# Side-chain swaps in an antibody Fv against a PTS EIIB domain

The starting design was an antibody Fv modelled with loops from both chains against a PTS EIIB type-3 domain-containing protein from Lactobacillales.

Target sequence: MKKALIICAGGMSSSVIAKKTTEYLQGKGQEIELDATSASQGATTIAKDEYDLYLVSPQTKMYFANLEKAANKTNKPIVNIPPQAYVPIPMGIEKMGKLVEENI

Starting design: VH: EVQLVQSGAEVKKPGASVKVSCKASGYTSEFDADHWVRQAPGQGLEWIGYINPGFGYSTYRRKFQGRVTMTADTSTSTVYMELSSLRSEDTAVYYCARSENDGGYLAYWGQGTLVTVSS VL: DVQVTQSPSSLSASVGDRVTITCRSSQSLKDKYGVNTLSWYLHKPGKAPQLLIYEISNRASGVPDRFSGSGSGTDFTLTISSLQPEDFATYYCQQNYLGYITFGQGTKVEIK

A model of the two together, with the target as the first chain:
Amino acid sequence: MKKALIICAGGMSSSVIAKKTTEYLQGKGQEIELDATSASQGATTIAKDEYDLYLVSPQTKMYFANLEKAANKTNKPIVNIPPQAYVPIPMGIEKMGKLVEENI
Amino acid sequence: EVQLVQSGAEVKKPGASVKVSCKASGYTSEFDADHWVRQAPGQGLEWIGYINPGFGYSTYRRKFQGRVTMTADTSTSTVYMELSSLRSEDTAVYYCARSENDGGYLAYWGQGTLVTVSS
Amino acid sequence: DVQVTQSPSSLSASVGDRVTITCRSSQSLKDKYGVNTLSWYLHKPGKAPQLLIYEISNRASGVPDRFSGSGSGTDFTLTISSLQPEDFATYYCQQNYLGYITFGQGTKVEIK
Repeated sequence: MKKALIICAGGMSSSVIAKKTTEYLQGKGQEIELDATSASQGATTIAKDEYDLYLVSPQTKMYFANLEKAANKTNKPIVNIPPQAYVPIPMGIEKMGKLVEENI
Repeated sequence: EVQLVQSGAEVKKPGASVKVSCKASGYTSEFDADHWVRQAPGQGLEWIGYINPGFGYSTYRRKFQGRVTMTADTSTSTVYMELSSLRSEDTAVYYCARSENDGGYLAYWGQGTLVTVSS
Repeated sequence: DVQVTQSPSSLSASVGDRVTITCRSSQSLKDKYGVNTLSWYLHKPGKAPQLLIYEISNRASGVPDRFSGSGSGTDFTLTISSLQPEDFATYYCQQNYLGYITFGQGTKVEIK
């Protein structure tokens, strides 16, 4: 089971997106699970090295450089989520799923 | 500092609709979400739903699904909540409230709009 | 639906008293798929609600040190260490669980 982590601002949308994207990917036969955490815990969580991909929400983009430093220490990919993928509707979830598949 | 200013009090008959506006001023983020919360006389706070104009979607509490519509005019920094098929139990003070960067807490609140539904 | 229940519904207290209000969620907020959390608000008649505590234990800007929040899982507490005259109000907890907001029924703190 591969794991991806959304790093977010505290997460009205991130919890729903994590769940629905997990369901979308597993419905396609992919063994991938998403989770979410806050930006304040982002670098600490990355340092534990428990994930295969980090995804930075649009509203926490300003933290990307610091989170990237943490991800690079464990040699794990980290990407920004485009706003169109950060919407918990079917089209947004499809875009989020493709982003995960392309980078994990 | 963010300020939220709501439209004035409304008196409506049962079966009508009401549309309340909420205008934001001060610094705002593209990803802030605007929530609507009401308080009926003698009752607690009740969440209605929210709109995130930056992401272009809204979510409503199940009990309001089909009667509430939230819209935004980003050019004027104004969001709207329209509640249709009004009943007497919809009499309440309606608040808009803003979460910063789609956060799960309501940091800024409007002054409230009294909506009275009476025959 | 995840619900949150406050206790007590009301209390009487004097200035200087320590006040504790509890909030219990029907579902653990440590559930997977995200960041679920709980916040506290103060509400006085004729005024808008005011955020006191966000994300369990963080005081909002301008909120005095006498207010503190704690808890995890299903059980959460707001404490006012020394009640002041301006603290007589109704207090609400509010959870966010998987993008759905629920308020507790409120706790009215009255002067004794």

Numbering is sequential along each chain. Antibody residues are marked heavy or light, and all others belong to the target. All structures were predicted, and every binding outcome was computed from them rather than measured.

Target Met12 lay among heavy Tyr50, light Asn96 and light Ile101, while heavy Asp102 hydrogen-bonded to Met12 and Ser13. Heavy-chain aromatic residues covered the target loops around Pro58 and Val87. Light CDR1 met the helix from Ser15 to Thr22 and the strand from Glu33 to Thr37.

## The heavy-chain aromatics and the light-chain loops

The first design carried heavy F31D, replacing a ring that rested against target Pro58 and Gln59. Predicted affinity fell sharply relative to the starting template, and the complex could not be modelled reliably. A short, charged side chain was probably a poor partner for the nonpolar proline ring.

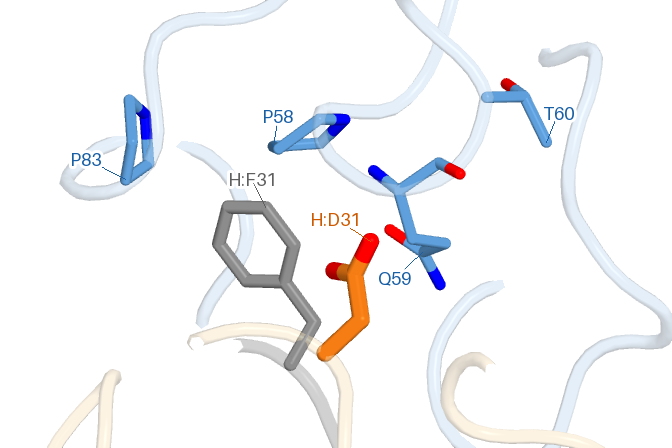
Heavy F31D near target Pro58, Gln59 and Pro83, with the old side chain gray, the new one orange and the target residues blue. Only one of the repeated predictions is pictured each time, with dashes for its possible hydrogen bonds; some don't hold up in repeat predictions, and the text doesn't count them.

Heavy F31N replaced the same ring, together with light G34H/L98Y. Light Gly34 had made a backbone hydrogen bond to target Asp35, and light Leu98 had contacted Ser15. Computed binding went down. Heavy Asn31 only grazed Ala9 and Gln59, light His34 had no steady partner, and light Tyr98 lay against Lys19. Lost packing at Pro58 was a plausible cause, although the three effects could not be separated.

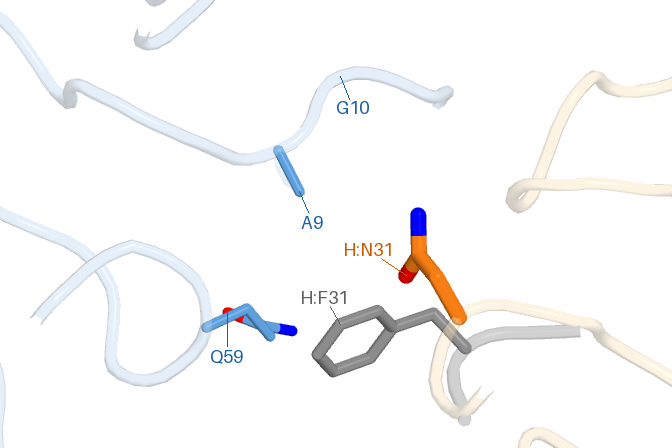
Heavy F31N beside target Ala9, Gly10 and Gln59.

The next design paired heavy Y57A with light G99T. The tyrosine had hydrogen-bonded to target Ser13 and covered Val87 and Pro88, while the glycine had brushed Met12 and Val16. Predicted affinity fell. No dependable structure emerged, but removal of the tyrosine's contacts may have contributed.

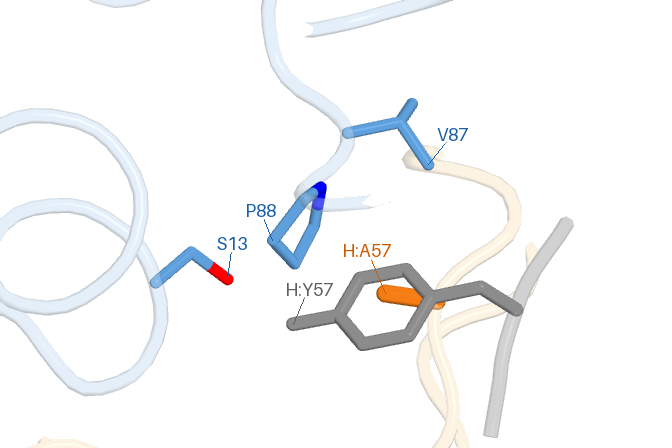
Heavy Y57A with target Ser13, Val87 and Pro88.

Heavy F31I was combined with light V35W, changing the ring at target Pro58 and a valine that touched Thr37 and made a backbone hydrogen bond to Ser15. Computed binding went down steeply, leaving the antibody's placement uncertain. Isoleucine may have replaced the flat ring poorly, or tryptophan may have crowded the valine's site.

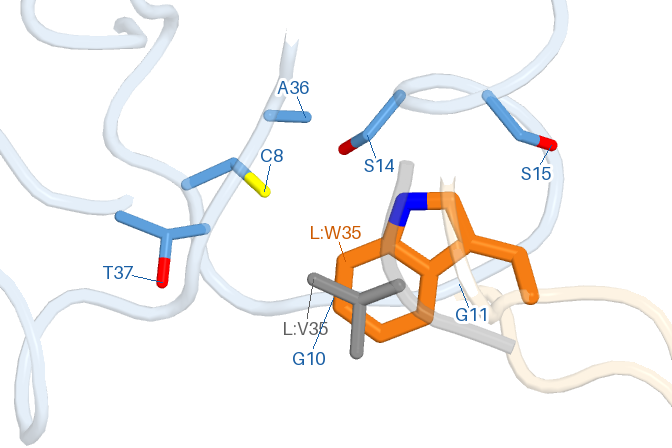
Light V35W among target Cys8, Gly10, Ser15, Ala36 and Thr37.

Heavy N101D came with light K32S/E55D. Heavy Asn101 had contacted target Gln59, light Lys32 had formed a salt bridge with Glu33, and light Glu55 had skimmed Ala9 and Gly10. Predicted affinity was essentially unchanged, and the template was kept. Light Ser32 hydrogen-bonded to Glu33, perhaps compensating for the salt bridge, while neither new aspartate made much contact.

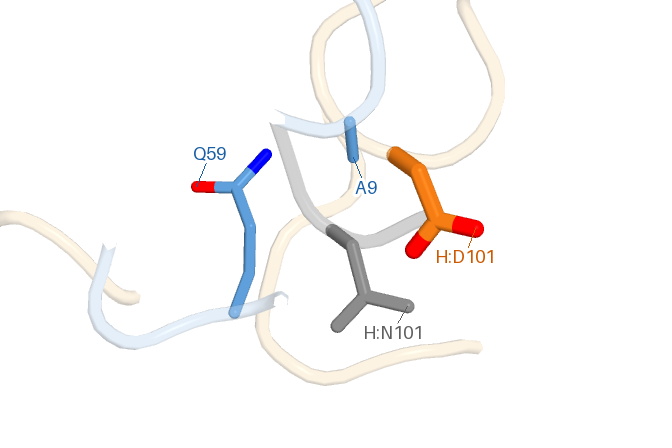
Heavy N101D near target Ala9 and Gln59.

Heavy Y57T changed only the tyrosine spanning target Ser13, Val87 and Pro88. Computed binding went down, and the model gave no trustworthy arrangement. Threonine retained a hydroxyl but presumably lacked the reach and broad face to serve both Ser13 and the nonpolar loop.

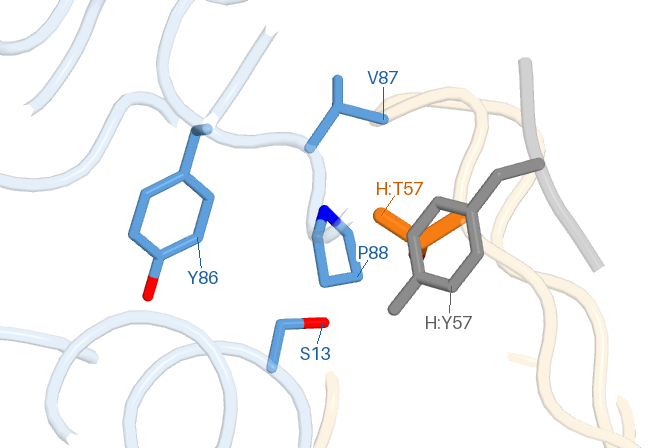
Heavy Y57T beside target Ser13, Tyr86, Val87 and Pro88.

Heavy Y50T/Y57T repeated that swap and also replaced the ring against target Met12. This time predicted affinity fell far below the template's, again without a reliable structure. The larger drop suggested that heavy Tyr50 made its own contribution, probably by enclosing the methionine.

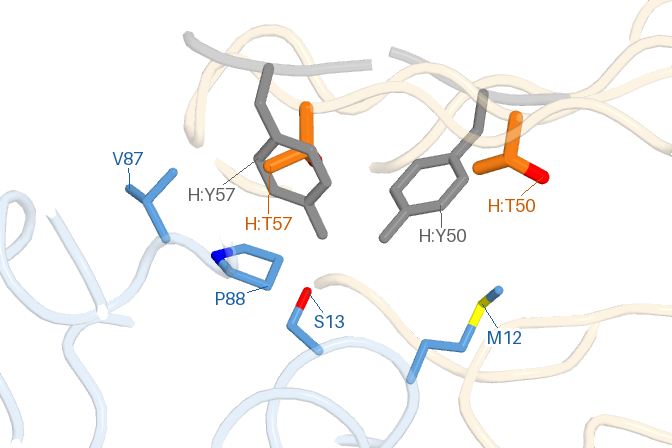
Heavy Y50T/Y57T with target Met12, Ser13, Val87 and Pro88.

Light L98G removed the side chain that leaned on target Ser15. Computed binding held about level, so the starting design remained the template. The glycine made only faint contact with Ser15 and Val16, implying that the leucine's packing had added little.

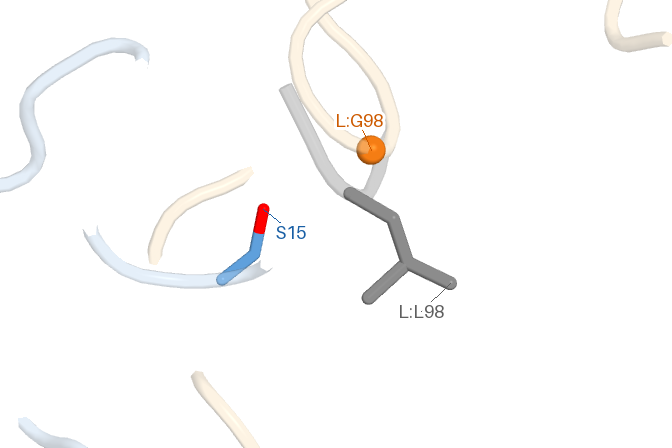
Light L98G next to target Ser15.

## The surroundings of target Met12

Heavy G104A was introduced with light D31S/T37S. The glycine had lightly touched target Gly10 and Met12, and neither light residue had a steady contact. Predicted affinity rose, and this design became the template. Heavy Ala104 and heavy His35 now both pressed against Met12, although light Asn96 lost that contact. The added methyl group may have improved the fit around the methionine, but indirect effects of the serines could not be excluded.

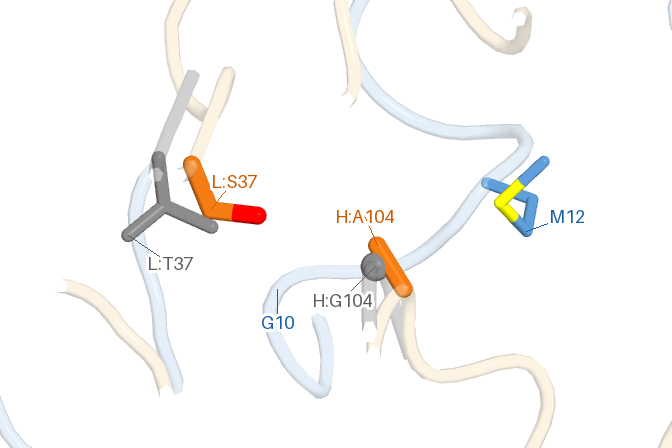
Heavy G104A and light T37S, shown with target Gly10 and Met12.

Heavy F55Y and light G99M followed. The phenylalanine had lain against target Pro58, Pro83 and Tyr86, and the glycine had just reached Met12 and Val16. Computed binding went up, and both swaps were carried forward. Heavy Tyr55 kept the ring's contacts, added Val87 and hydrogen-bonded to Gln59, while light Met99 stretched across Met12, Ser13, Val16 and Pro88. The hydroxyl, the wider nonpolar coverage or both could have been responsible.

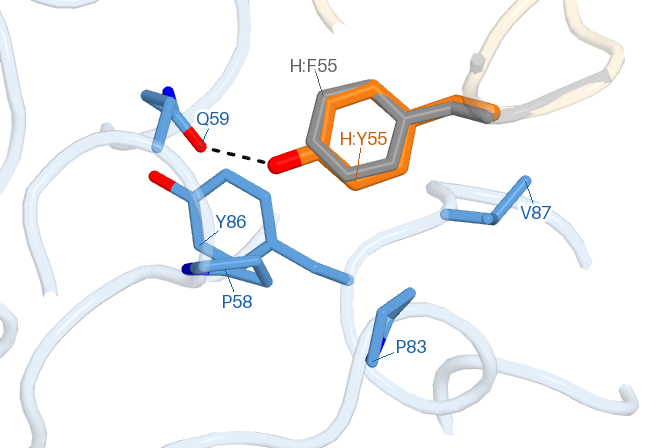
Heavy F55Y among target Pro58, Gln59, Pro83, Tyr86 and Val87.

Heavy A33L enlarged a CDR1 residue that had no consistent target contact. Predicted affinity rose markedly, and the swap joined the template. The leucine reached Met12, probably filling space beside its flexible, hydrophobic side chain. Nearby, heavy Phe31 traded Gln59 for Tyr86, and heavy Asp102 regained a hydrogen bond to the Ser13 backbone lost in the preceding design. Heavy Tyr55 gave up its Pro58 contact and its bond to Gln59, so that bond appeared dispensable.

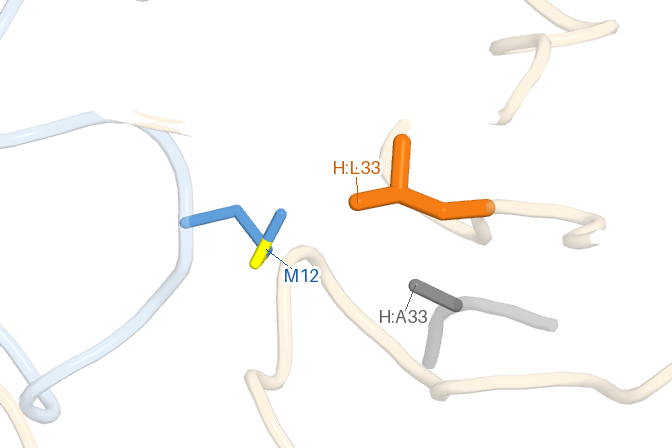
Heavy A33L beside target Met12.

## Light CDR1 and the two CDR3 loops

Light Y33W exchanged a ring lying along target Ser15, Ala18 and Lys19. There was little change in computed binding, and the tyrosine stayed. Tryptophan preserved those contacts and the backbone hydrogen bond to Ser15, adding a bond to the Leu34 backbone. This helix face seemed to accept either aromatic residue.

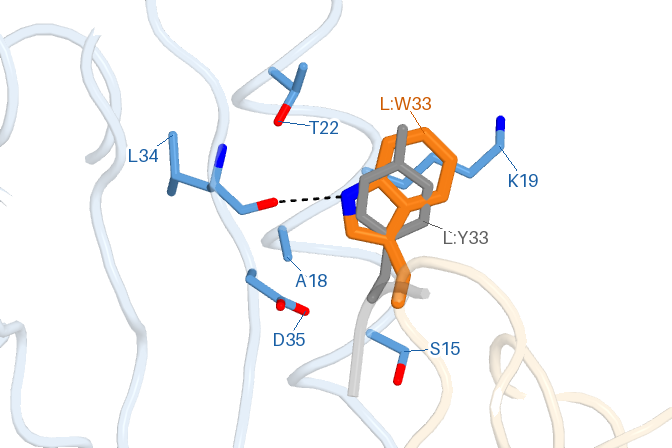
Light Y33W with target Ser15, Ala18, Lys19 and Leu34.

Light G34H was then tested alone, at a glycine that by now only skirted target Ser15, Asp35 and Ala36. Predicted affinity rose, making this the template. The histidine merely brushed Ser15, so its contacts did not explain the gain. The earlier decline involving this swap may have reflected its companion swaps or the different template.

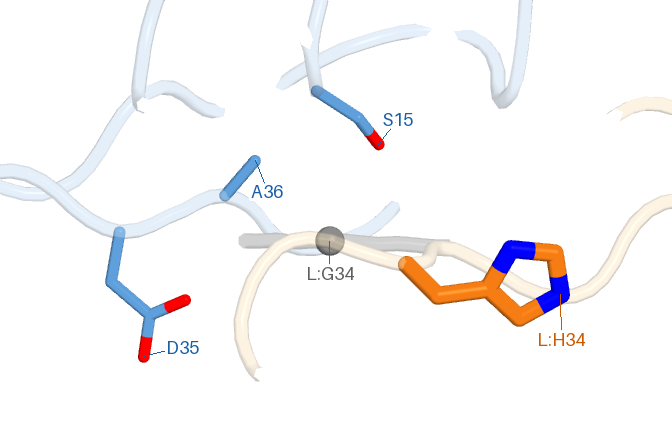
Light G34H near target Ser15, Asp35 and Ala36.

Heavy D102M/G103E was joined with light L98I. Heavy Asp102 had hydrogen-bonded to target Ser13 and the backbone of Met12 and Ser13, heavy Gly103 had grazed Gly11 and Met12, and light Leu98 had contacted Ser15 and Val16. Computed binding went down substantially. Heavy Met102 kept the bond between backbones but lost the side-chain hydrogen bonds, heavy Glu103 made only marginal contacts, and light Ile98 touched Val16 and Lys19. Losing a carboxylate suited to the amide groups at the start of a helix was a likely cause, though that swap was not isolated.

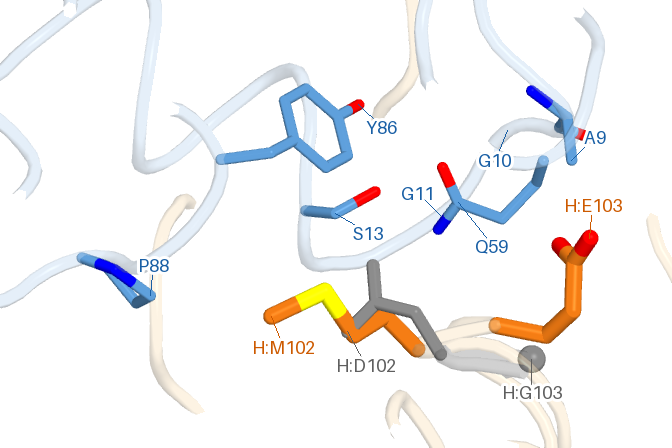
Heavy D102M/G103E with target Ala9, Gly10, Gly11 and Ser13.

Light H34G/N96A/M99G trimmed three side chains. The histidine had skimmed target Ser15, the asparagine had bonded to the Gly11 backbone and touched Met12, and the methionine had covered Val16 and Pro88. Predicted affinity stayed about the same, and the template was retained. The smaller residues made little or no contact, while light Lys32 gained a salt bridge to Asp35. That bridge may have offset the losses, including the histidine's earlier benefit.

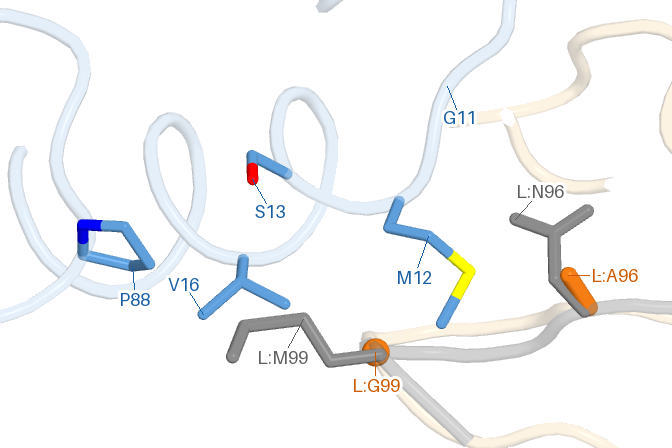
Light N96A/M99G near target Gly11, Met12, Val16 and Pro88.

## The interface as a whole

The best design carried heavy A33L/F55Y/G104A and light D31S/G34H/T37S/G99M. Its predicted affinity was far above that of the starting design, and its interface was modelled with confidence.

Final design: VH: EVQLVQSGAEVKKPGASVKVSCKASGYTSEFDLDHWVRQAPGQGLEWIGYINPGYGYSTYRRKFQGRVTMTADTSTSTVYMELSSLRSEDTAVYYCARSENDGAYLAYWGQGTLVTVSS VL: DVQVTQSPSSLSASVGDRVTITCRSSQSLKSKYHVNSLSWYLHKPGKAPQLLIYEISNRASGVPDRFSGSGSGTDFTLTISSLQPEDFATYYCQQNYLMYITFGQGTKVEIK

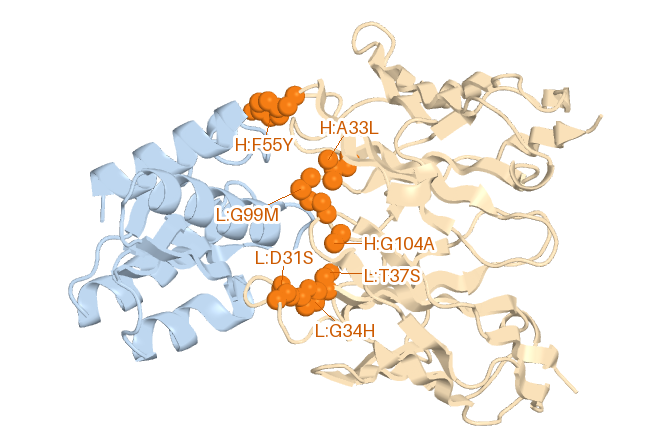
The final complex, with the target pale blue, the antibody pale orange and side chains that differ from the start as orange spheres.

The predictions favored a close, nonpolar enclosure of target Met12, formed by heavy Leu33, Tyr50 and Ala104 with light Ile101. The leucine gave the clearest single gain. They also favored aromatic rings at heavy 31, 55 and 57 against the proline-containing target loops, and aspartate at heavy 102 to hydrogen-bond with Met12 and Ser13.

The light chain was more permissive, tolerating tryptophan at 33 and smaller residues at 32, 96, 98 and 99, while histidine was favored at 34. The clearest changes to avoid were aspartate at heavy 31 and threonine in place of the tyrosines at heavy 50 and 57. On the weaker evidence of combined swaps, the predictions also disfavored other nonaromatic residues at heavy 31, tryptophan at light 35 and long side chains at heavy 102 and 103.